This 93-residue minibinder is modelled against a Bacteroides RNA polymerase sigma-70 factor. Structures and outcomes here, whether gains, losses or ties, are all computed rather than measured.

Target: MTHKELIRKFKEGNEEAFSVIYKLYWEKVYHFSSLYITSPEDVAEVVQEVFIKLWEARHLVDEEQSFEGFLFIITRNKVFNHSRKQLNYAFLKVTVLQSIEKSYEEEDKLEMSDLKQHLSLLLSQLTERQQQIFRMSRQQYLTYKQIAEQLSISEKTVEYHMTVILKYLRKNLYMLSLFIG

Starting design: PVTQEDVDRVKELANELAKNRKSDDLKGAYEELKELAEEIKEKSDDKETKDEADELIESIDKGLSKGPKTYIYVIIHDANTLKSLLIREVREQ

Computed backbone of the complex, before any changes:
Amino acid sequence: MTHKELIRKFKEGNEEAFSVIYKLYWEKVYHFSSLYITSPEDVAEVVQEVFIKLWEARHLVDEEQSFEGFLFIITRNKVFNHSRKQLNYAFLKVTVLQSIEKSYEEEDKLEMSDLKQHLSLLLSQLTERQQQIFRMSRQQYLTYKQIAEQLSISEKTVEYHMTVILKYLRKNLYMLSLFIG
Amino acid sequence: PVTQEDVDRVKELANELAKNRKSDDLKGAYEELKELAEEIKEKSDDKETKDEADELIESIDKGLSKGPKTYIYVIIHDANTLKSLLIREVREQ
Repeated sequence: MTHKELIRKFKEGNEEAFSVIYKLYWEKVYHFSSLYITSPEDVAEVVQEVFIKLWEARHLVDEEQSFEGFLFIITRNKVFNHSRKQLNYAFLKVTVLQSIEKSYEEEDKLEMSDLKQHLSLLLSQLTERQQQIFRMSRQQYLTYKQIAEQLSISEKTVEYHMTVILKYLRKNLYMLSLFIG
Repeated sequence: PVTQEDVDRVKELANELAKNRKSDDLKGAYEELKELAEEIKEKSDDKETKDEADELIESIDKGLSKGPKTYIYVIIHDANTLKSLLIREVREQ
């Protein structure tokens, strides 16, 4: 059974596929959670909450996109909620983790495609305006001045949004490195 | 001034890191990318490009000191960001 076939069956509600996914990923979830939560009992509870949420959100999974990225976002949210740290977002966005377009032009190998899928999933957690600004800067190669002109906002506003976007991406890519790694 | 060759070199190294991201031997690629970023920083006339080269260098140093795999996705992201800024800078020259 291929990884894509496994994810597709899980998305469709197949409980055996869910059991296989749990077996494949529970140690990653446990290990990542233990970086932020001291009590082994609390870590175990968070792991359970992660997989319950994963099951509840299974319809949002896209077998053509980063499953590890999707699971990371759920895990990060449960860990930070438990540790009472702020996520710098208004709310958990699992229900808005939709199919992510292959919006980046790619000349790269398959493994570079997986990385861009991780990035796309993280970006999907930002506001639509922030996603637009990021694409204009990094995919359309526009300067902050050009972006400001096209969006009819100040250059300082563009700079502020890019600062927020880049800090978010750096923090979450670091955590993703720890989760996958 | 930065050139298309600089763009291509950054792209190649970022792809190599992505391909080998689970390798236990990332140090050589990190050092090569750091040297390239330092070279680009000296050649560039664009403040944003220079700032991103510094960010990449800093992320690589953290990867070298704290463990190469702990910063792998940050480093690849910083390299791709530098690539995007270089494409823009070369296009505008």

Below, residues numbered 100 or higher are the target's, and the rest are the binder's. Helix 4 of the binder makes most of the contacts. Its Y73, V74, I76 and H77 cover a largely hydrophobic patch around target L115 and L173, while T81, S84, I87, R88 and R91 run past R138 and Y141. Binder E52, E55 and D78 form salt bridges with R170, and E48 forms one with R138.

## Mutant 1: Y71D/R88F

Y71D/R88F is far inferior to the starting design by the score. No reliable pose emerges. Both sites are in helix 4, where Y71 lies against target Y174 and R88 against Y141 and T143. Swapping a ring for a short acid and a flexible cation for a rigid ring could spoil either contact.

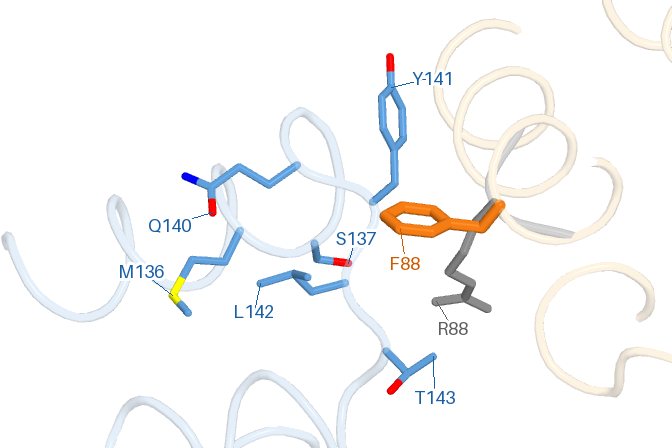
R88F overlaid on the earlier pose near Y141 and T143, with the old side chain gray, the new one orange and target residues blue. Only one of the repeated predictions is pictured each time, with dashes for its possible hydrogen bonds; the description keeps to bonds found in a majority of the models.

## Mutant 2: A18E/Y73R

With A18E/Y73R, the modelled interaction gets much weaker. The binder's placement becomes uncertain. Y73 nestles among target L115, H118, L173 and I180, a greasy setting that probably suits a charge poorly. In helix 1, A18E adds another charge beside M112.

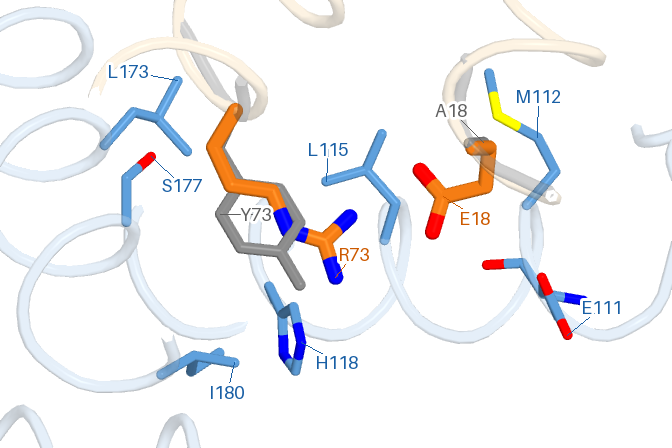
Y73R and A18E overlaid on the earlier pose, with target M112, L115, H118 and L173.

## Mutant 3: Y73F/D78A

Y73F/D78A is predicted to be tolerated, with no real gain, and is not kept. F73 retains the tyrosine's contacts, including the backbone hydrogen bond to target S177, so the hydroxyl appears dispensable. A78 gives up the salt bridge to R170, and E52 loses its own, while T70 gains contact with Y174.

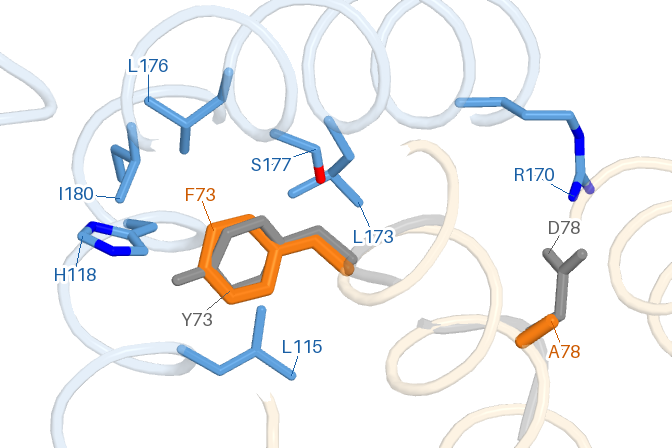
Y73F and D78A with target L115, H118, R170 and L173.

## Mutant 4: K19Y/V74S

K19Y/V74S is predicted to destabilize the complex severely. The model cannot settle on a pose. V74 rests on target L173 and Y174, and serine may be too small to cover them. K19, in helix 1, only grazes E111.

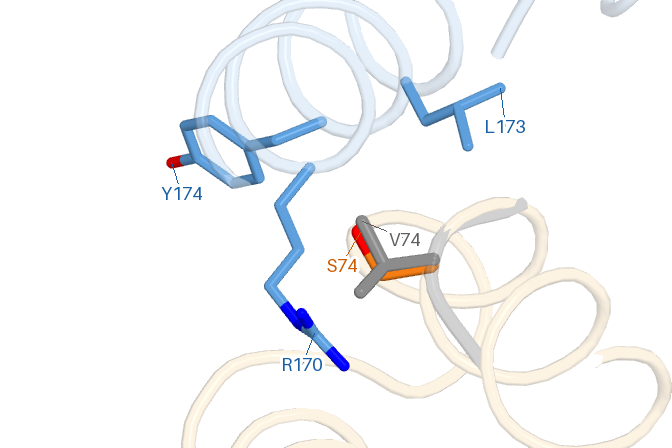
V74S overlaid on the earlier pose beside target R170, L173 and Y174.

## Mutant 5: T70E/S84A

T70E/S84A is superior by the score and becomes the running best. E70 leans on target L178 as the threonine did. A84 keeps Y141 but loses the serine's contacts with R138, including a hydrogen bond to its backbone, and V74 now also reaches R170. These contacts do not clearly explain the gain, though both new residues favor a helix more than the old ones.

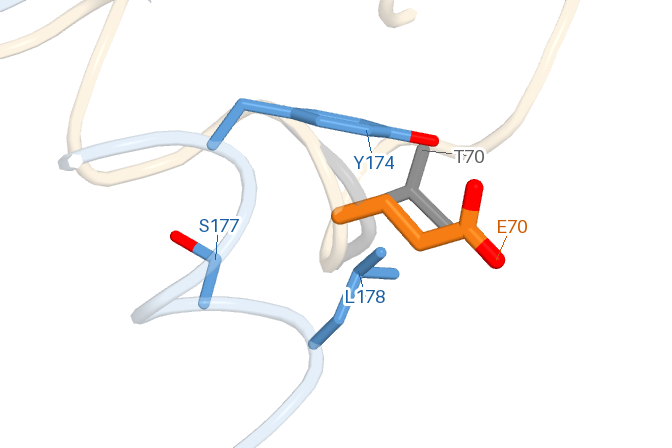
T70E beside target Y174, S177 and L178.

## Mutant 6: A18S/H77F

A18S/H77F is predicted to be very harmful. No dependable pose is found. In the running best, A18 touches target E111 and M112, and H77 touches L173. Phenylalanine is a chemically reasonable neighbor for leucine, so the old contacts leave this result unexplained.

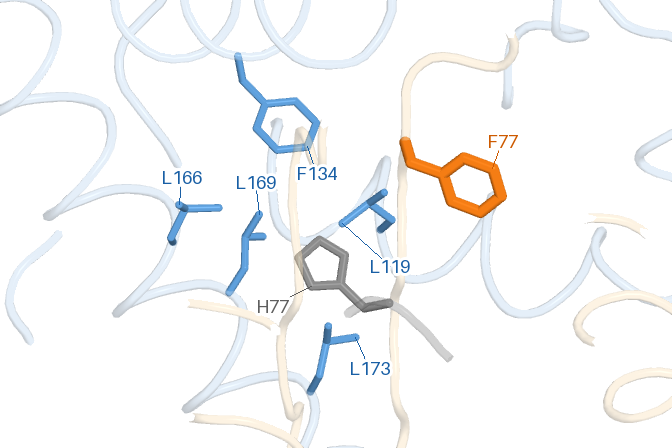
H77F overlaid on the earlier pose among target L119, F134, L166, L169 and L173.

## Mutant 7: R21Y/E52I/A84R

The modelled interaction gets far weaker with R21Y/E52I/A84R. The pose is left in doubt. Isoleucine cannot make the salt bridge from E52 to target R170, and arginine may crowd Y141 where the small A84 fits. R21, in a loop, has no lasting contact in the running best.

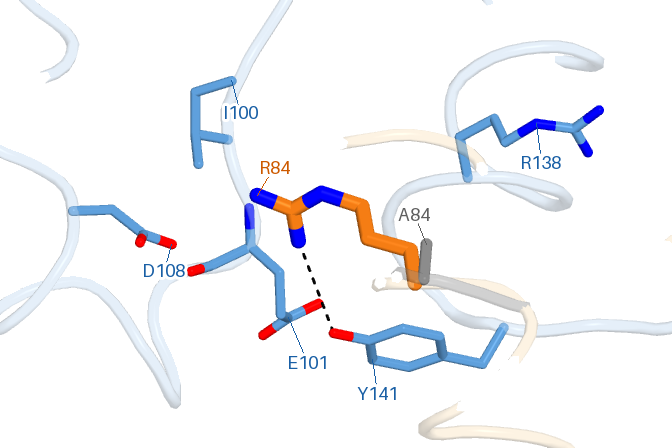
A84R with target D108, R138 and Y141.

## Mutant 8: V74T/T81N

V74T/T81N scores as far inferior to the running best. It has no convincing placement. Threonine keeps the branched shape of V74 but brings a hydroxyl next to target R170, L173 and Y174, while asparagine alters the side chain facing R138. Both changes are modest, and the old contacts do not account for so large a drop.

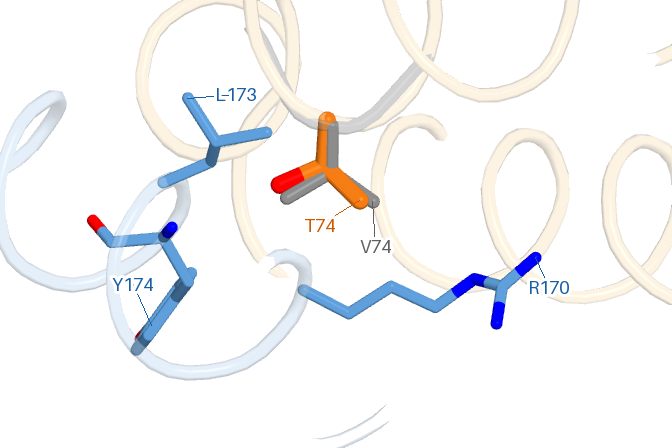
V74T overlaid on the earlier pose next to target R170, L173 and Y174.

## Mutant 9: Y73L/R88F

Y73L/R88F is predicted to be highly damaging. The docking is unreliable. Leucine is hydrophobic but may not span the site from target L115 to I180 as a ring does. R88F, facing Y141 and T143, also featured in mutant 1 and is equally suspect.

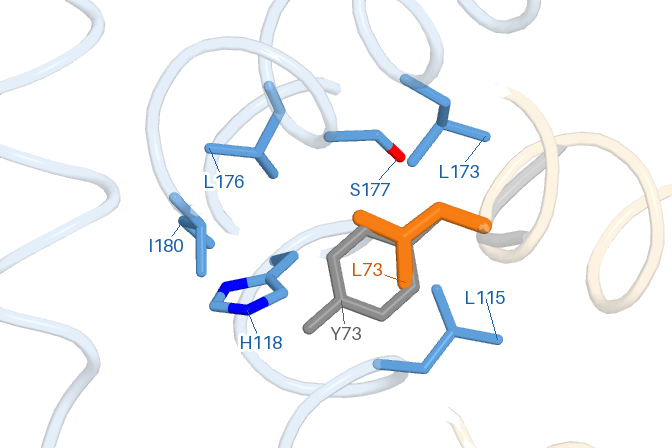
Y73L overlaid on the earlier pose among target L115, H118, L173 and I180.

## Mutant 10: V74G/L85V

For V74G/L85V, the prediction is a strongly destabilized complex. No clear pose remains. Glycine removes the side chain that meets target R170, L173 and Y174, and may loosen helix 4. L85 only brushes R138, but valine there is also a poorer helix former.

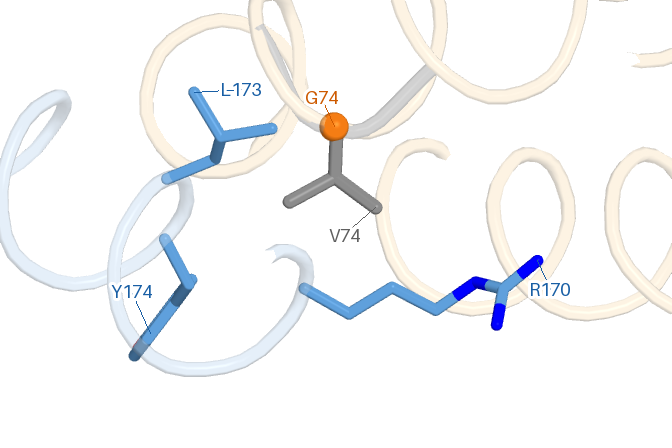
V74G overlaid on the earlier pose facing target R170, L173 and Y174.

## Mutant 11: H77F/K83Q

H77F/K83Q makes the modelled interaction much weaker. The binder cannot be placed with confidence. K83 has no consistent target contact, so suspicion falls on the larger ring beside L173, shared with mutant 6. Neither mutant tests that change alone.

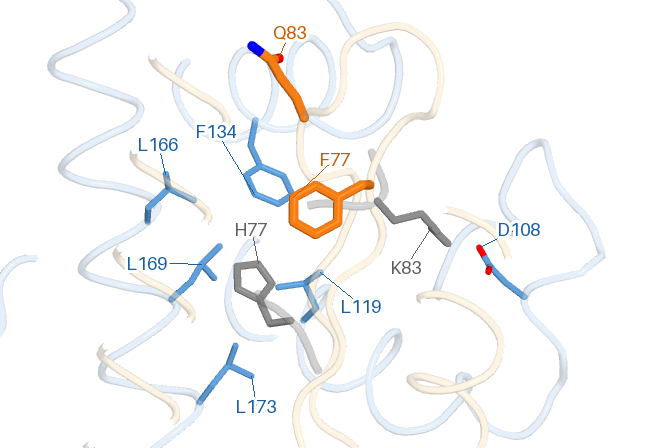
H77F and K83Q overlaid on the earlier pose, with target D108, F134, L169 and L173.

## Mutant 12: E48R/D78K

E48R/D78K is predicted to do major harm. It yields no trustworthy pose. E48, in helix 3, lies against target Y144, and D78 pairs with R170. Reversing both charges on a face that meets R138 and R170 probably introduces repulsion.

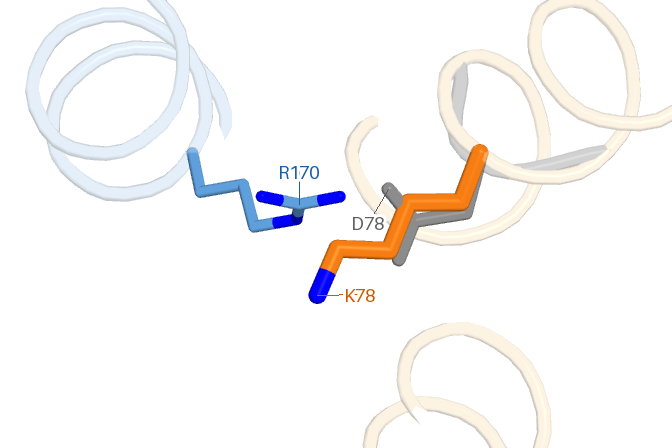
D78K overlaid on the earlier pose beside target R170.

## Mutant 13: E48K/I87L

By the score, E48K/I87L is greatly inferior. Its position on the target is unresolved. Lysine again puts a positive charge by target Y144, plausibly unwelcome with R138 nearby. I87L is milder, although it reshapes the contact with Y141.

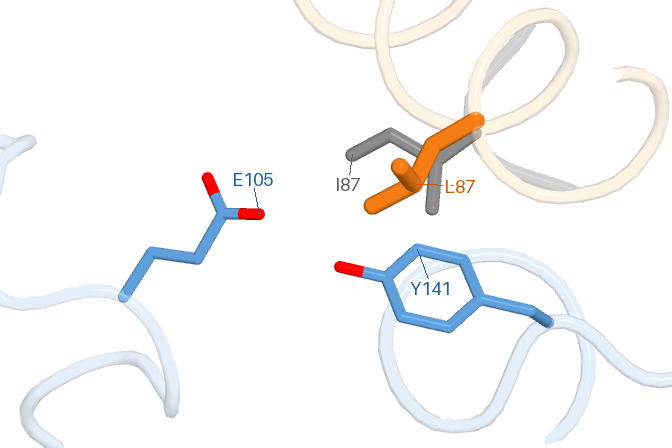
I87L overlaid on the earlier pose with target E105 and Y141.

## Mutant 14: E55D/D78H

E55D/D78H is predicted to destabilize the complex sharply. No firm pose results. Both original acids pair with target R170; aspartate shortens the reach from helix 3, and histidine removes the negative charge on helix 4. Since mutant 3 tolerates losing D78, the shorter reach or the added bulk may matter more.

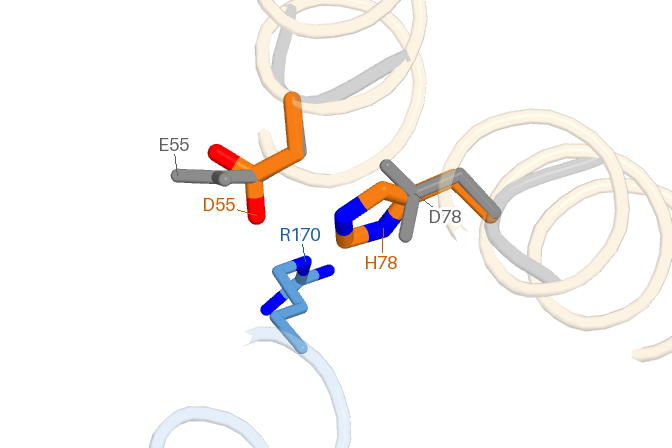
E55D and D78H overlaid on the earlier pose around target R170.

## Mutant 15: K11R/E48K/Y71H

With K11R/E48K/Y71H, the predicted damage is severe. The model offers no credible placement. Arginine could preserve the salt bridge from K11, in helix 1, to target E107. Likelier causes are another cation at position 48, beside Y144, and a smaller, more polar ring against Y174.

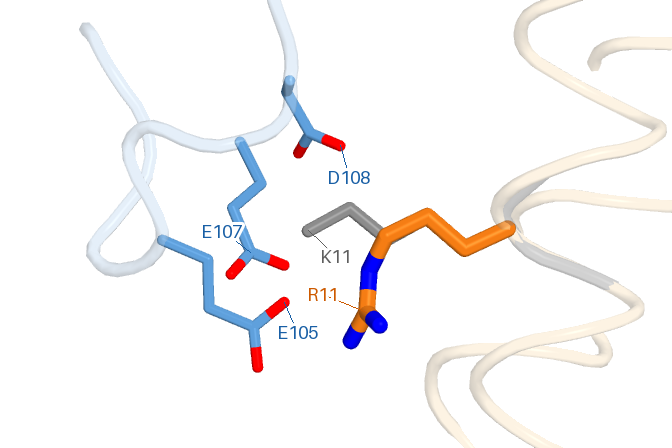
K11R overlaid on the earlier pose near target E105, E107 and D108.

## Mutant 16: A18S/T81N

A18S/T81N is predicted to be advantageous and becomes the running best. N81 still lies against target R138 and adds a hydrogen bond to it, a natural role for an amide, while L85 now packs there too. S18 lets go of E111 and M112, I76 loses M112, and Y73 loses L176. The better hold on R138 may outweigh these losses, although T81N did not help enough to rescue mutant 8.

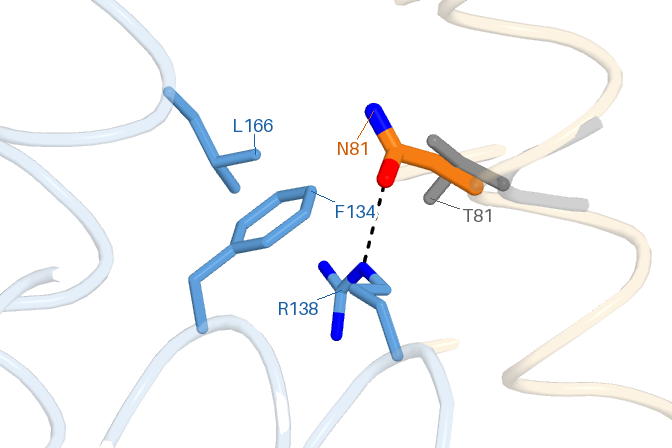
T81N with target F134, R138 and L166.

## Mutant 17: V74T/H77F/R91K

The modelled interaction gets stronger with V74T/H77F/R91K, and all three changes are kept. H77 by now touches target F134, L169 and L173; F77 extends this to L119, L166 and R170, apparently filling a hydrophobic pocket. T74 only skims the valine's partners, and K91 scarcely meets Y141, losing the hydrogen bond to its backbone. The wider packing is a plausible cause, but H77F and V74T both appeared in much poorer mutants, so any benefit seems to depend on context.

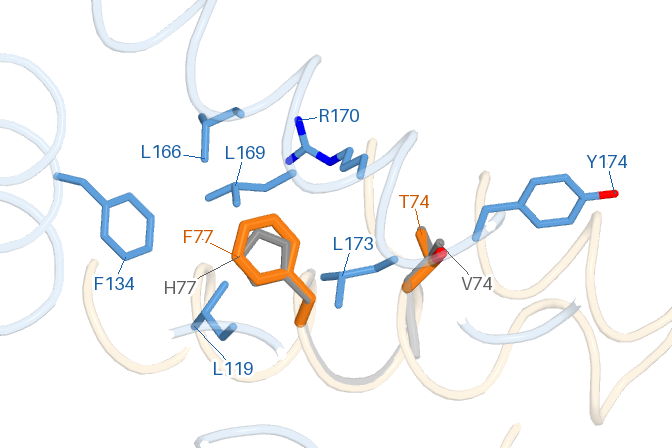
H77F and V74T with target L119, F134, L166, L169, R170, L173 and Y174.

## What the predictions favor

Mutant 17 is the best design overall, far superior to the start by the score and with a confidently predicted interface. It carries A18S/T70E/V74T/H77F/T81N/S84A/R91K.

Final design: PVTQEDVDRVKELANELSKNRKSDDLKGAYEELKELAEEIKEKSDDKETKDEADELIESIDKGLSKGPKEYIYTIIFDANNLKALLIREVKEQ

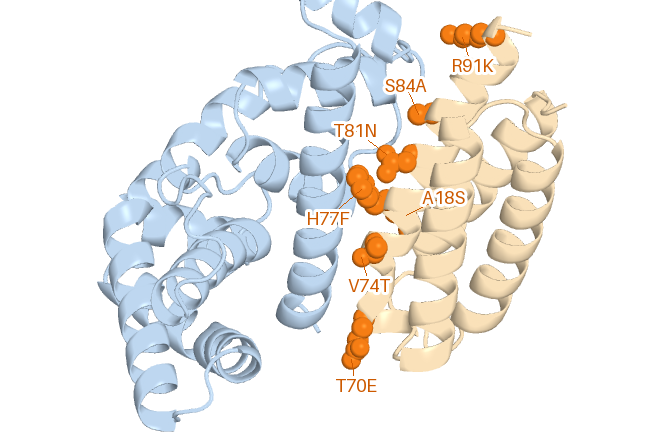
The final complex, with the target pale blue, the binder pale orange and side chains that differ from the start as orange spheres.

No change was tested alone, so these preferences are inferred. At the center, the predictions favor an aromatic ring at binder position 73 against target L115, H118 and L173, with I76 alongside. Phenylalanine at 77 suits the pocket by F134 and L166, but succeeds only in the design that also has S18, T74, N81 and K91.

Around this core, they favor acids at 52, 55 and, less strictly, 78 for R170, and glutamate at 48 for Y144. N81 supplies a hydrogen bond to R138, and the final model pairs R21 with D114. Y71 covers Y174 and E70 meets L178, while a small residue at 84, together with I87 and R88, lines Y141.

The changes to avoid, each seen only in much poorer mutants, are positive charge at 48 or 78, non-aromatic residues at 73, serine or glycine at 74, aspartate or histidine at 71, arginine at 84 and phenylalanine at 88.